# Side-chain replacements in a minibinder for an Asaia barstar family protein

Target, a barstar family protein from Asaia: MSGIFELGSKEIPNNRESVVYYVPTGISGLEDFFNIFRTLLNFPSYFGFNWNAFDECITDLDWITYYEVWIVFSDTPNISERDLKILNNIMIDAVDHWSRTKEKNLSVVAPHGFLGAGITTK

Starting binder: NPYAGLSMKQRMANNKQSKRDFYRQAEAVLERHAAGEITAQERGEQLNALLIERKPTRKAIFA

Predicted starting complex, target first:
Amino acid sequence: MSGIFELGSKEIPNNRESVVYYVPTGISGLEDFFNIFRTLLNFPSYFGFNWNAFDECITDLDWITYYEVWIVFSDTPNISERDLKILNNIMIDAVDHWSRTKEKNLSVVAPHGFLGAGITTK
Amino acid sequence: NPYAGLSMKQRMANNKQSKRDFYRQAEAVLERHAAGEITAQERGEQLNALLIERKPTRKAIFA
Repeated sequence: MSGIFELGSKEIPNNRESVVYYVPTGISGLEDFFNIFRTLLNFPSYFGFNWNAFDECITDLDWITYYEVWIVFSDTPNISERDLKILNNIMIDAVDHWSRTKEKNLSVVAPHGFLGAGITTK
Repeated sequence: NPYAGLSMKQRMANNKQSKRDFYRQAEAVLERHAAGEITAQERGEQLNALLIERKPTRKAIFA
């Protein structure tokens, strides 16, 4: 089941049916963030280092052949508060997209408070 | 709402067709840049326009 999970609350898989992307720690600035993600997830050539392109990529994933995709953050990227809000909205929307279409299973692991991990939203 | 009355299956199919069209159009933009017909700035602008046009169809899956 697709979701956003607090770091340490879920066992991260090690099997043939999943791929796990560990986001490097210490990301500093938006350009660094986009370059890290482009390289790590092998974003397609249409990726233009902006939020519109990132949003499309994270709800596309056609180039990733695994059904289960995990993205693991061990820290919060050091990007602006405005960009963190945009990232938060994109990841919540992407997880919702995959949970409803069920064409992949996207699991995002984040420290407490990042991407809403471990926080009740009622 | 252009998706009113459509099933989830139909909305997903519409999204898949929209994605294929986007890939075709994006590939054409990338090829024009590689051929020297447009600048890197024009490539970025044209790709972003395609992404902006594409987004409502993807979001409407759940409308």

Every structure and effect described here is a computed prediction, with no experimental confirmation.

## Contacts along both binder helices

The first mutant is p.Ala26Ile/p.Lys55Met. Binder Ala26, in helix 1, grazes target Tyr46, while Lys55, in helix 2, forms a salt bridge with target Asp55. The pair makes predicted binding far weaker. No reliable complex emerges; crowding by isoleucine, the lost charge, or both may be responsible.

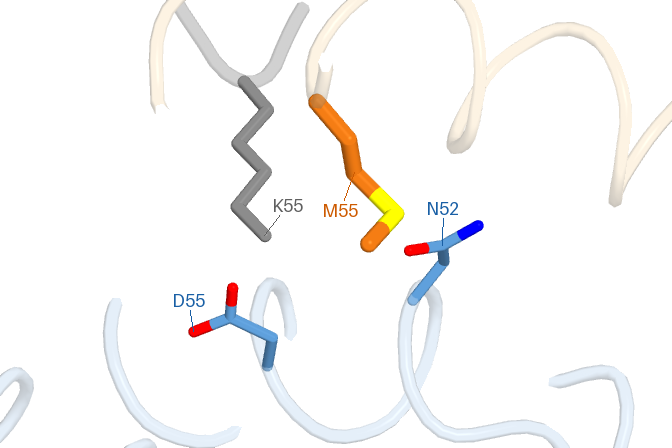
The p.Lys55Met replacement laid onto the earlier pose, with the old side chain gray, the new one orange, and target Asn52 and Asp55 blue. Only one of the repeated predictions is pictured each time, with dashes for its possible hydrogen bonds; the text goes by what most predictions agree on, which may be fewer bonds.

In p.Phe22Met/p.Arg54Lys, the binder's original phenylalanine rests against target Tyr46, and its arginine lies along target Glu56 in a salt bridge. Given these replacements, the model would expect greatly diminished binding. The binder's placement becomes uncertain. Hydrophobicity and charge are conserved, so side-chain shape may matter at one or both sites.

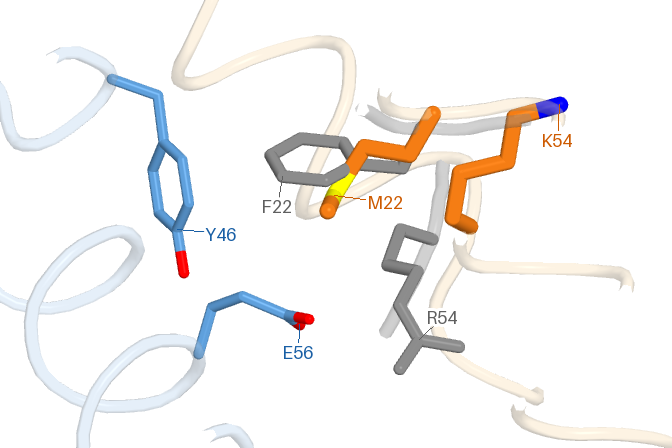
The p.Phe22Met/p.Arg54Lys mutant on the earlier pose, beside target Tyr46 and Glu56.

Next, p.Met12Gln/p.Phe62Arg changes a helix 1 methionine touching target Thr101 and Glu103, and a helix 2 ring touching target His97, Arg100 and Thr101. This renders the binder far less sticky in the prediction. No dependable pose remains, possibly because both hydrophobic contacts with this patch turn polar together.

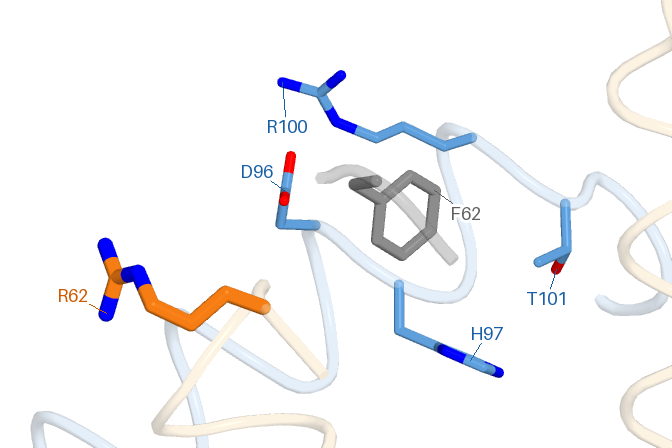
The p.Phe62Arg replacement on the earlier pose, near target Asp96, His97, Arg100 and Thr101.

Mutant p.Tyr23Lys/p.Glu31Gln alters helix 1. Binder Tyr23 touches target Tyr46 and Asp60, hydrogen bonding to the latter; binder Glu31 has no lasting contact. In the modelled complex, this variant binds more favorably than the start and becomes the working design. Binder Lys23 still meets target Tyr46 and forms salt bridges with target Asp60 and Asp62, while binder Ala26 and Leu30 settle against that tyrosine. Charge pairing is a likely reason, although binder Gln31, still without a partner, also removes a negative charge from a binder facing an acidic surface.

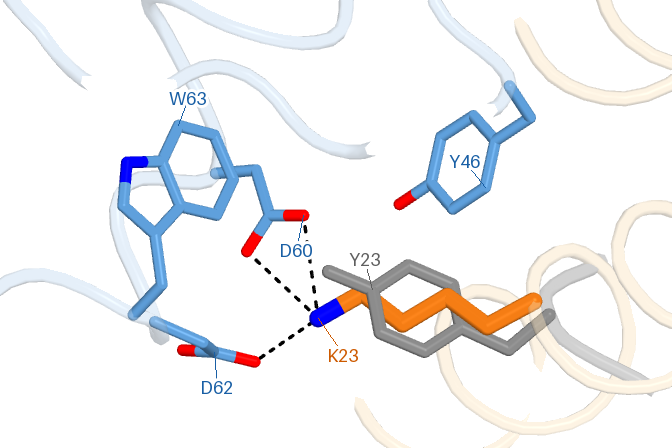
The p.Tyr23Lys replacement with target Tyr46, Asp60, Asp62 and Trp63.

## Around target Tyr46 and His97

With p.Phe22Ile/p.Ala26Pro, both outgoing residues lie against target Tyr46. The change makes computed binding much weaker, leaving no trustworthy pose. Proline may disrupt helix 1, and branched isoleucine may be a poor substitute for the ring.

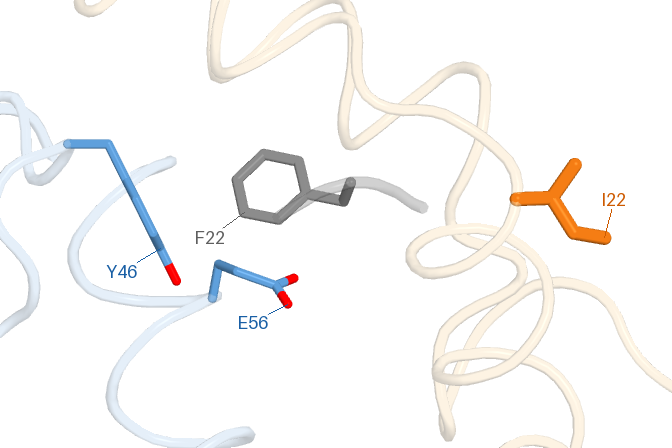
The p.Phe22Ile replacement on the earlier pose, beside target Tyr46 and Glu56.

Mutant p.Leu30Gln/p.Phe62Leu replaces a leucine against target Ser45 and Tyr46, and the ring against target His97, Arg100 and Thr101. Given this pair, the model expects improved binding, and both are carried forward. Binder Gln30 hydrogen bonds to target Ser45, binder Leu62 meets target Asp93, Asp96 and His97, and binder Ile61 now engages target His97 and Arg100. Other contacts lapse, including binder Arg58's hydrogen bond to target Thr59, so the source of the gain is unclear.

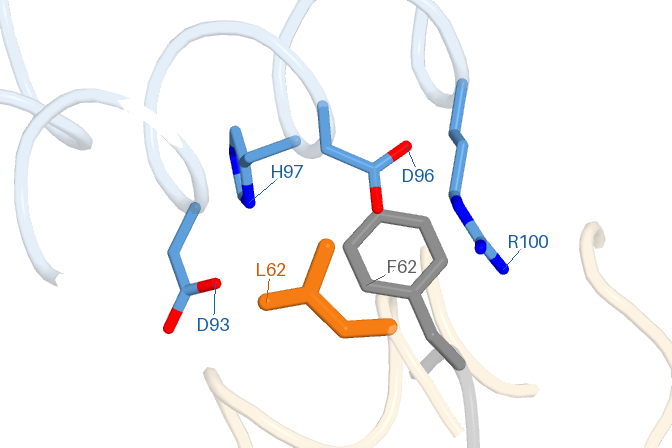
The p.Phe62Leu replacement, old binder laid onto the new pose, with target Asp93, Asp96, His97 and Arg100.

In p.Arg11Lys/p.Met12Leu, the arginine has no regular partner and the methionine touches target Thr101 and Glu103. The modelled binder is about as sticky as before, so the working design stands. Binder Leu12 keeps only target Thr101, while binder Arg58 regains target Thr59; such small shifts may cancel.

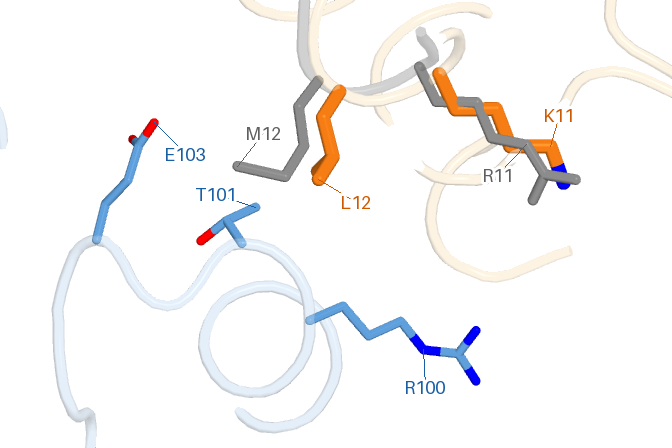
The p.Arg11Lys/p.Met12Leu mutant near target Arg100, Thr101 and Glu103.

Mutant p.Asn48Ser/p.Leu62Ala alters helix 2, where the asparagine hydrogen bonds to target Asn52 and the leucine contacts target Asp93, Asp96 and His97. In the computed complex, it binds far less favorably than the working design. Its position cannot be reliably assigned; the shorter side chains plausibly fail to reach their partners.

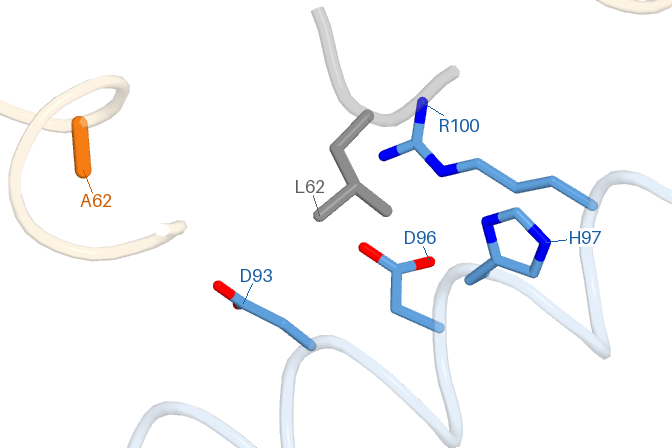
The p.Leu62Ala replacement on the earlier pose, with target Asp93, Asp96, His97 and Arg100.

Next, p.Pro56Lys/p.Leu62Phe changes that same leucine and a helix 2 proline with no persistent target contact. Together they make predicted binding stronger, and both enter the working design. Binder Phe62 lies against target His97 and Thr101, its backbone hydrogen bonding to target Arg100. Binder Lys56 finds no partner, but binder Lys55 pairs with target Asp55 and binder Leu51 meets target Tyr46. The ring, a more regular helix without proline, or the added positive charge could each contribute.

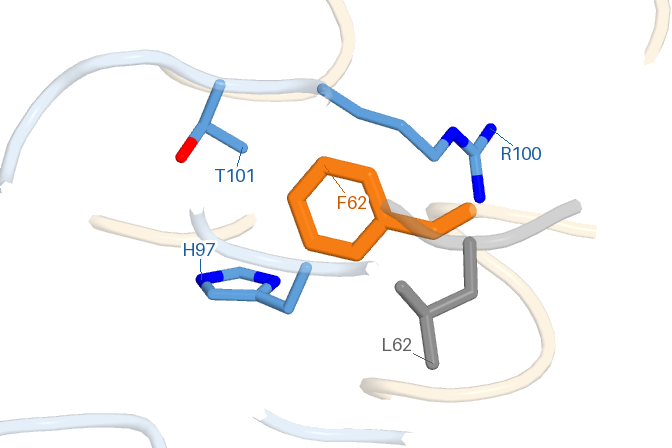
The p.Leu62Phe replacement, old binder laid onto the new pose, with target His97, Arg100 and Thr101.

Mutant p.Phe22Asn/p.Phe62Ile exchanges the rings facing target Tyr46 and His97, respectively. Here the model expects sharply diminished binding. Binder Asn22 makes no sustained contact, and binder Ile62 touches target Arg100 and Thr101 but misses His97. Binder Gln30 also releases target Ser45. Poorer packing at both patches is a likely cause.

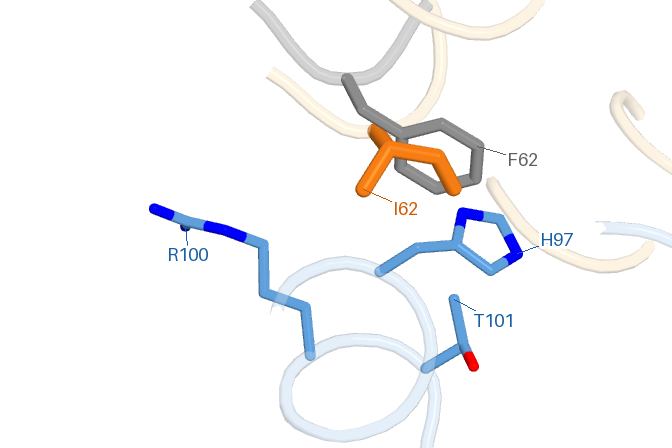
The p.Phe62Ile replacement with target His97, Arg100 and Thr101.

## The acidic stretch around target Glu56

In p.Lys19Ala/p.Arg54Asn, the lysine forms salt bridges with target Asp60 and Asp62, and the arginine with target Glu56. The replacements are predicted to render the binder much less sticky. Binder Ala19 only brushes target Asp60, and binder Asn54 offers target Glu56 a neutral hydrogen bond. Salt bridges to target Asp55 and Asp93 also lapse, suggesting a broad loss of charge complementarity.

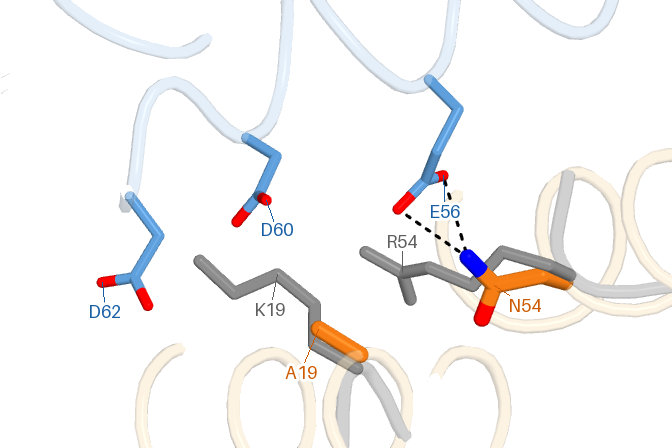
The p.Lys19Ala/p.Arg54Asn mutant with target Glu56, Asp60 and Asp62.

Mutant p.Leu51Ile/p.Arg54Lys changes the same arginine and a leucine nestled among target Tyr46, Asn52, Ala53 and Glu56. As modelled, it binds less favorably than the working design. Binder Lys54 preserves the salt bridge, but binder Ile51 no longer reaches target Glu56. Branching nearer the backbone may fit less well, or lysine may imperfectly replace arginine's broad charged group.

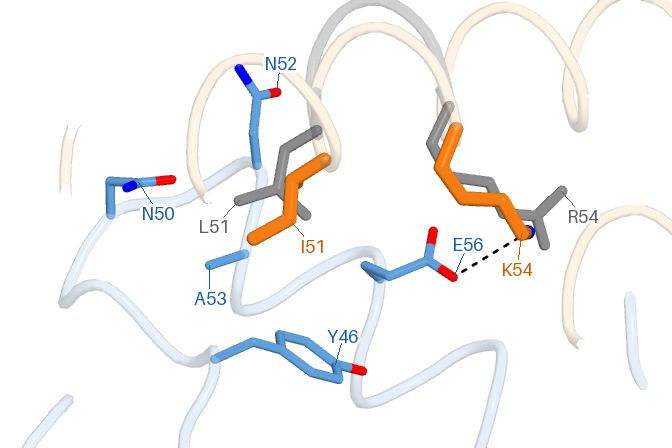
The p.Leu51Ile/p.Arg54Lys mutant with target Tyr46, Asn52, Ala53 and Glu56.

With p.Phe22Lys/p.Phe62Glu, charges replace the ring on target Tyr46 and the ring on target His97 and Thr101. This makes computed binding weaker. Binder Lys22 keeps target Tyr46 and pairs with target Glu56 and Asp60; binder Glu62 hydrogen bonds to target His97 and pairs with target Arg100. However, binder Lys19 and Lys23 lose their salt bridges to target Asp60. The new lysine may compete with its neighbors, and exposed ion pairs may not repay the lost aromatic packing.

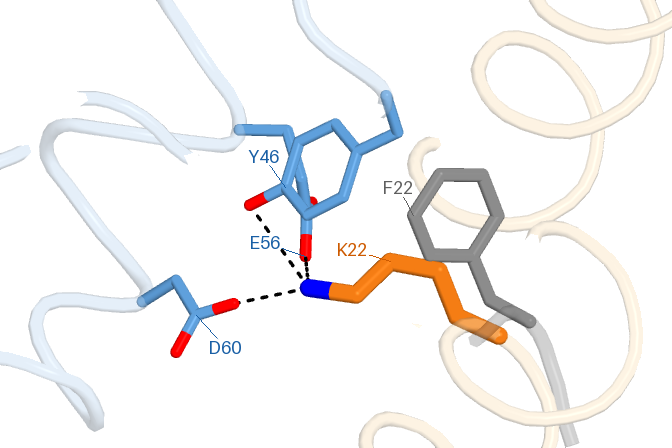
The p.Phe22Lys replacement with target Tyr46, Glu56 and Asp60.

## Target Ser45 and the surface beneath binder Leu51

In p.Gln25Lys/p.Gln30Leu, binder Gln25 lacks a stable partner and binder Gln30 hydrogen bonds to target Ser45. Given both replacements, expected binding is essentially unaltered, and neither is kept. Binder Leu30 still touches target Ser45, although the hydrogen bond goes, as does one from binder Arg43 to that serine's backbone. These bonds seem dispensable, unless the added lysine compensates.

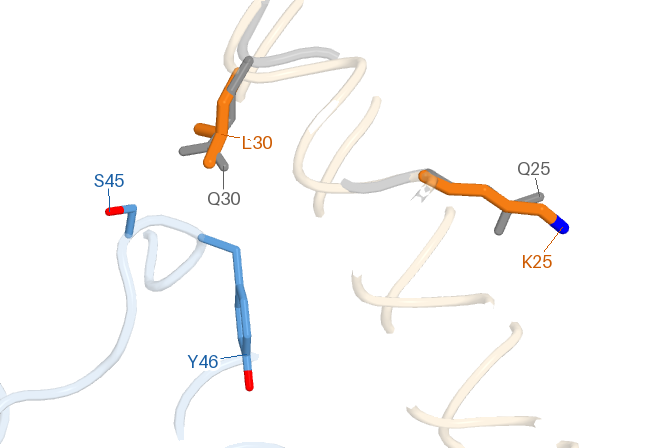
The p.Gln25Lys/p.Gln30Leu mutant near target Ser45 and Tyr46.

Mutant p.Leu51Phe/p.Arg58Asp alters the leucine between target Tyr46 and Glu56, and an arginine that pairs with target Asp55 and Glu56 and hydrogen bonds to target Thr59. The binder comes out less sticky in the prediction. Binder Phe51 retains the leucine's partners, whereas binder Asp58 merely skims target His97. Reversing a charge beside acidic residues is the likelier cause, though the bulkier ring may share the cost.

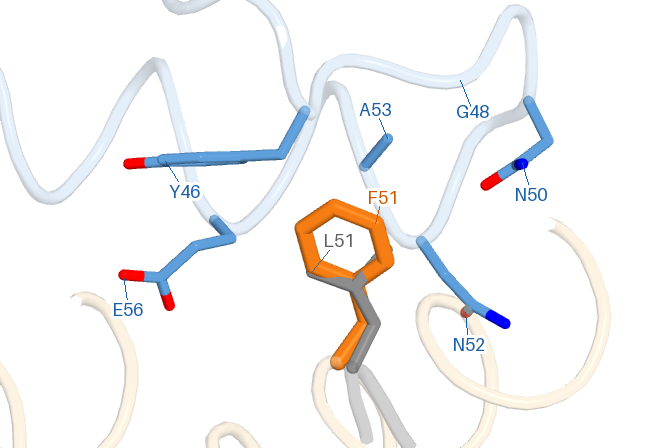
The p.Leu51Phe replacement with target Tyr46, Asn52, Ala53 and Glu56.

Next, p.Leu51Gln/p.Phe62Ser replaces that leucine and the ring against target His97 and Thr101. In the modelled complex, this variant binds far less favorably than the working design. Binder Gln51 loses target Tyr46, binder Ser62 scarcely reaches target Arg100, and binder Asn48 drops its hydrogen bond to target Asn52. Removing hydrophobic surface at both sites probably underlies the decline.

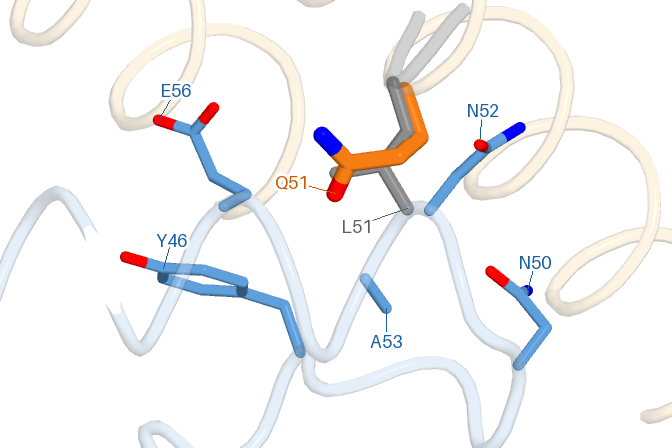
The p.Leu51Gln replacement with target Tyr46, Asn52, Ala53 and Glu56.

Mutant p.Leu51Ile/p.Phe62Leu places other hydrophobic residues at the same sites, which contact target Tyr46 and His97, respectively. The pair makes predicted binding weaker. Binder Ile51 keeps all the leucine's partners this time, but binder Leu62 retains only the backbone hydrogen bond to target Arg100, and binder Leu47 leaves target Tyr46. Shape appears to matter beyond hydrophobicity, though neither replacement is tested alone.

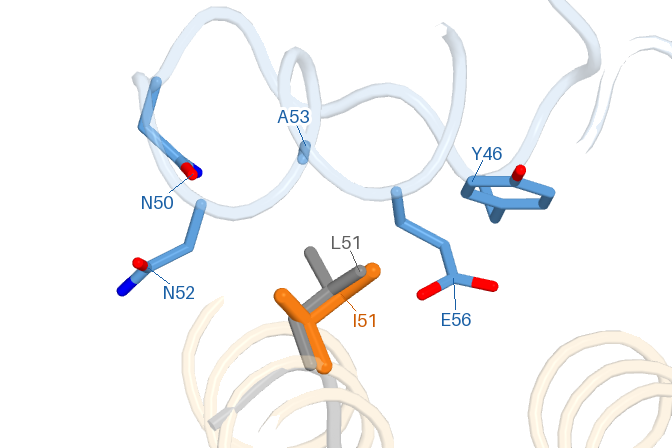
The p.Leu51Ile replacement with target Tyr46, Asn52, Ala53 and Glu56.

## The whole interface

The best design carries p.Tyr23Lys/p.Leu30Gln/p.Glu31Gln/p.Pro56Lys, with binder Phe62 restored. It has a confidently modelled interface and is predicted to bind far better than the start.

Final binder: NPYAGLSMKQRMANNKQSKRDFKRQAEAVQQRHAAGEITAQERGEQLNALLIERKKTRKAIFA

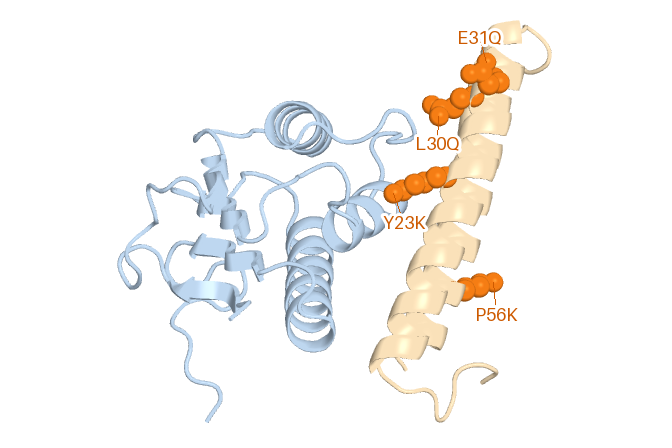
The final complex, with the target pale blue, the binder pale orange, and side chains differing from the start as orange spheres.

The predictions favor a binder that presents positive charges to this target's acidic surface. Binder Lys19 and Lys23 face target Asp60 and Asp62, while binder Arg54, Lys55 and Arg58 cover target Asp55 and Glu56. They also favor well-shaped hydrophobic contacts: phenylalanine at binder position 22 against target Tyr46, leucine at 51 between target Tyr46 and Glu56, and phenylalanine at 62 against target His97 and Thr101, although leucine at 62 appears in one improved mutant. Binder positions 12 and 30 seem more permissive, each accepting leucine.

Because replacements come in pairs, these individual preferences remain inferences. On that footing, the predictions argue against neutralizing or reversing the binder's interface charges, introducing proline into its helices, or putting small or polar side chains at positions 22, 51 and 62, even where they offer new salt bridges.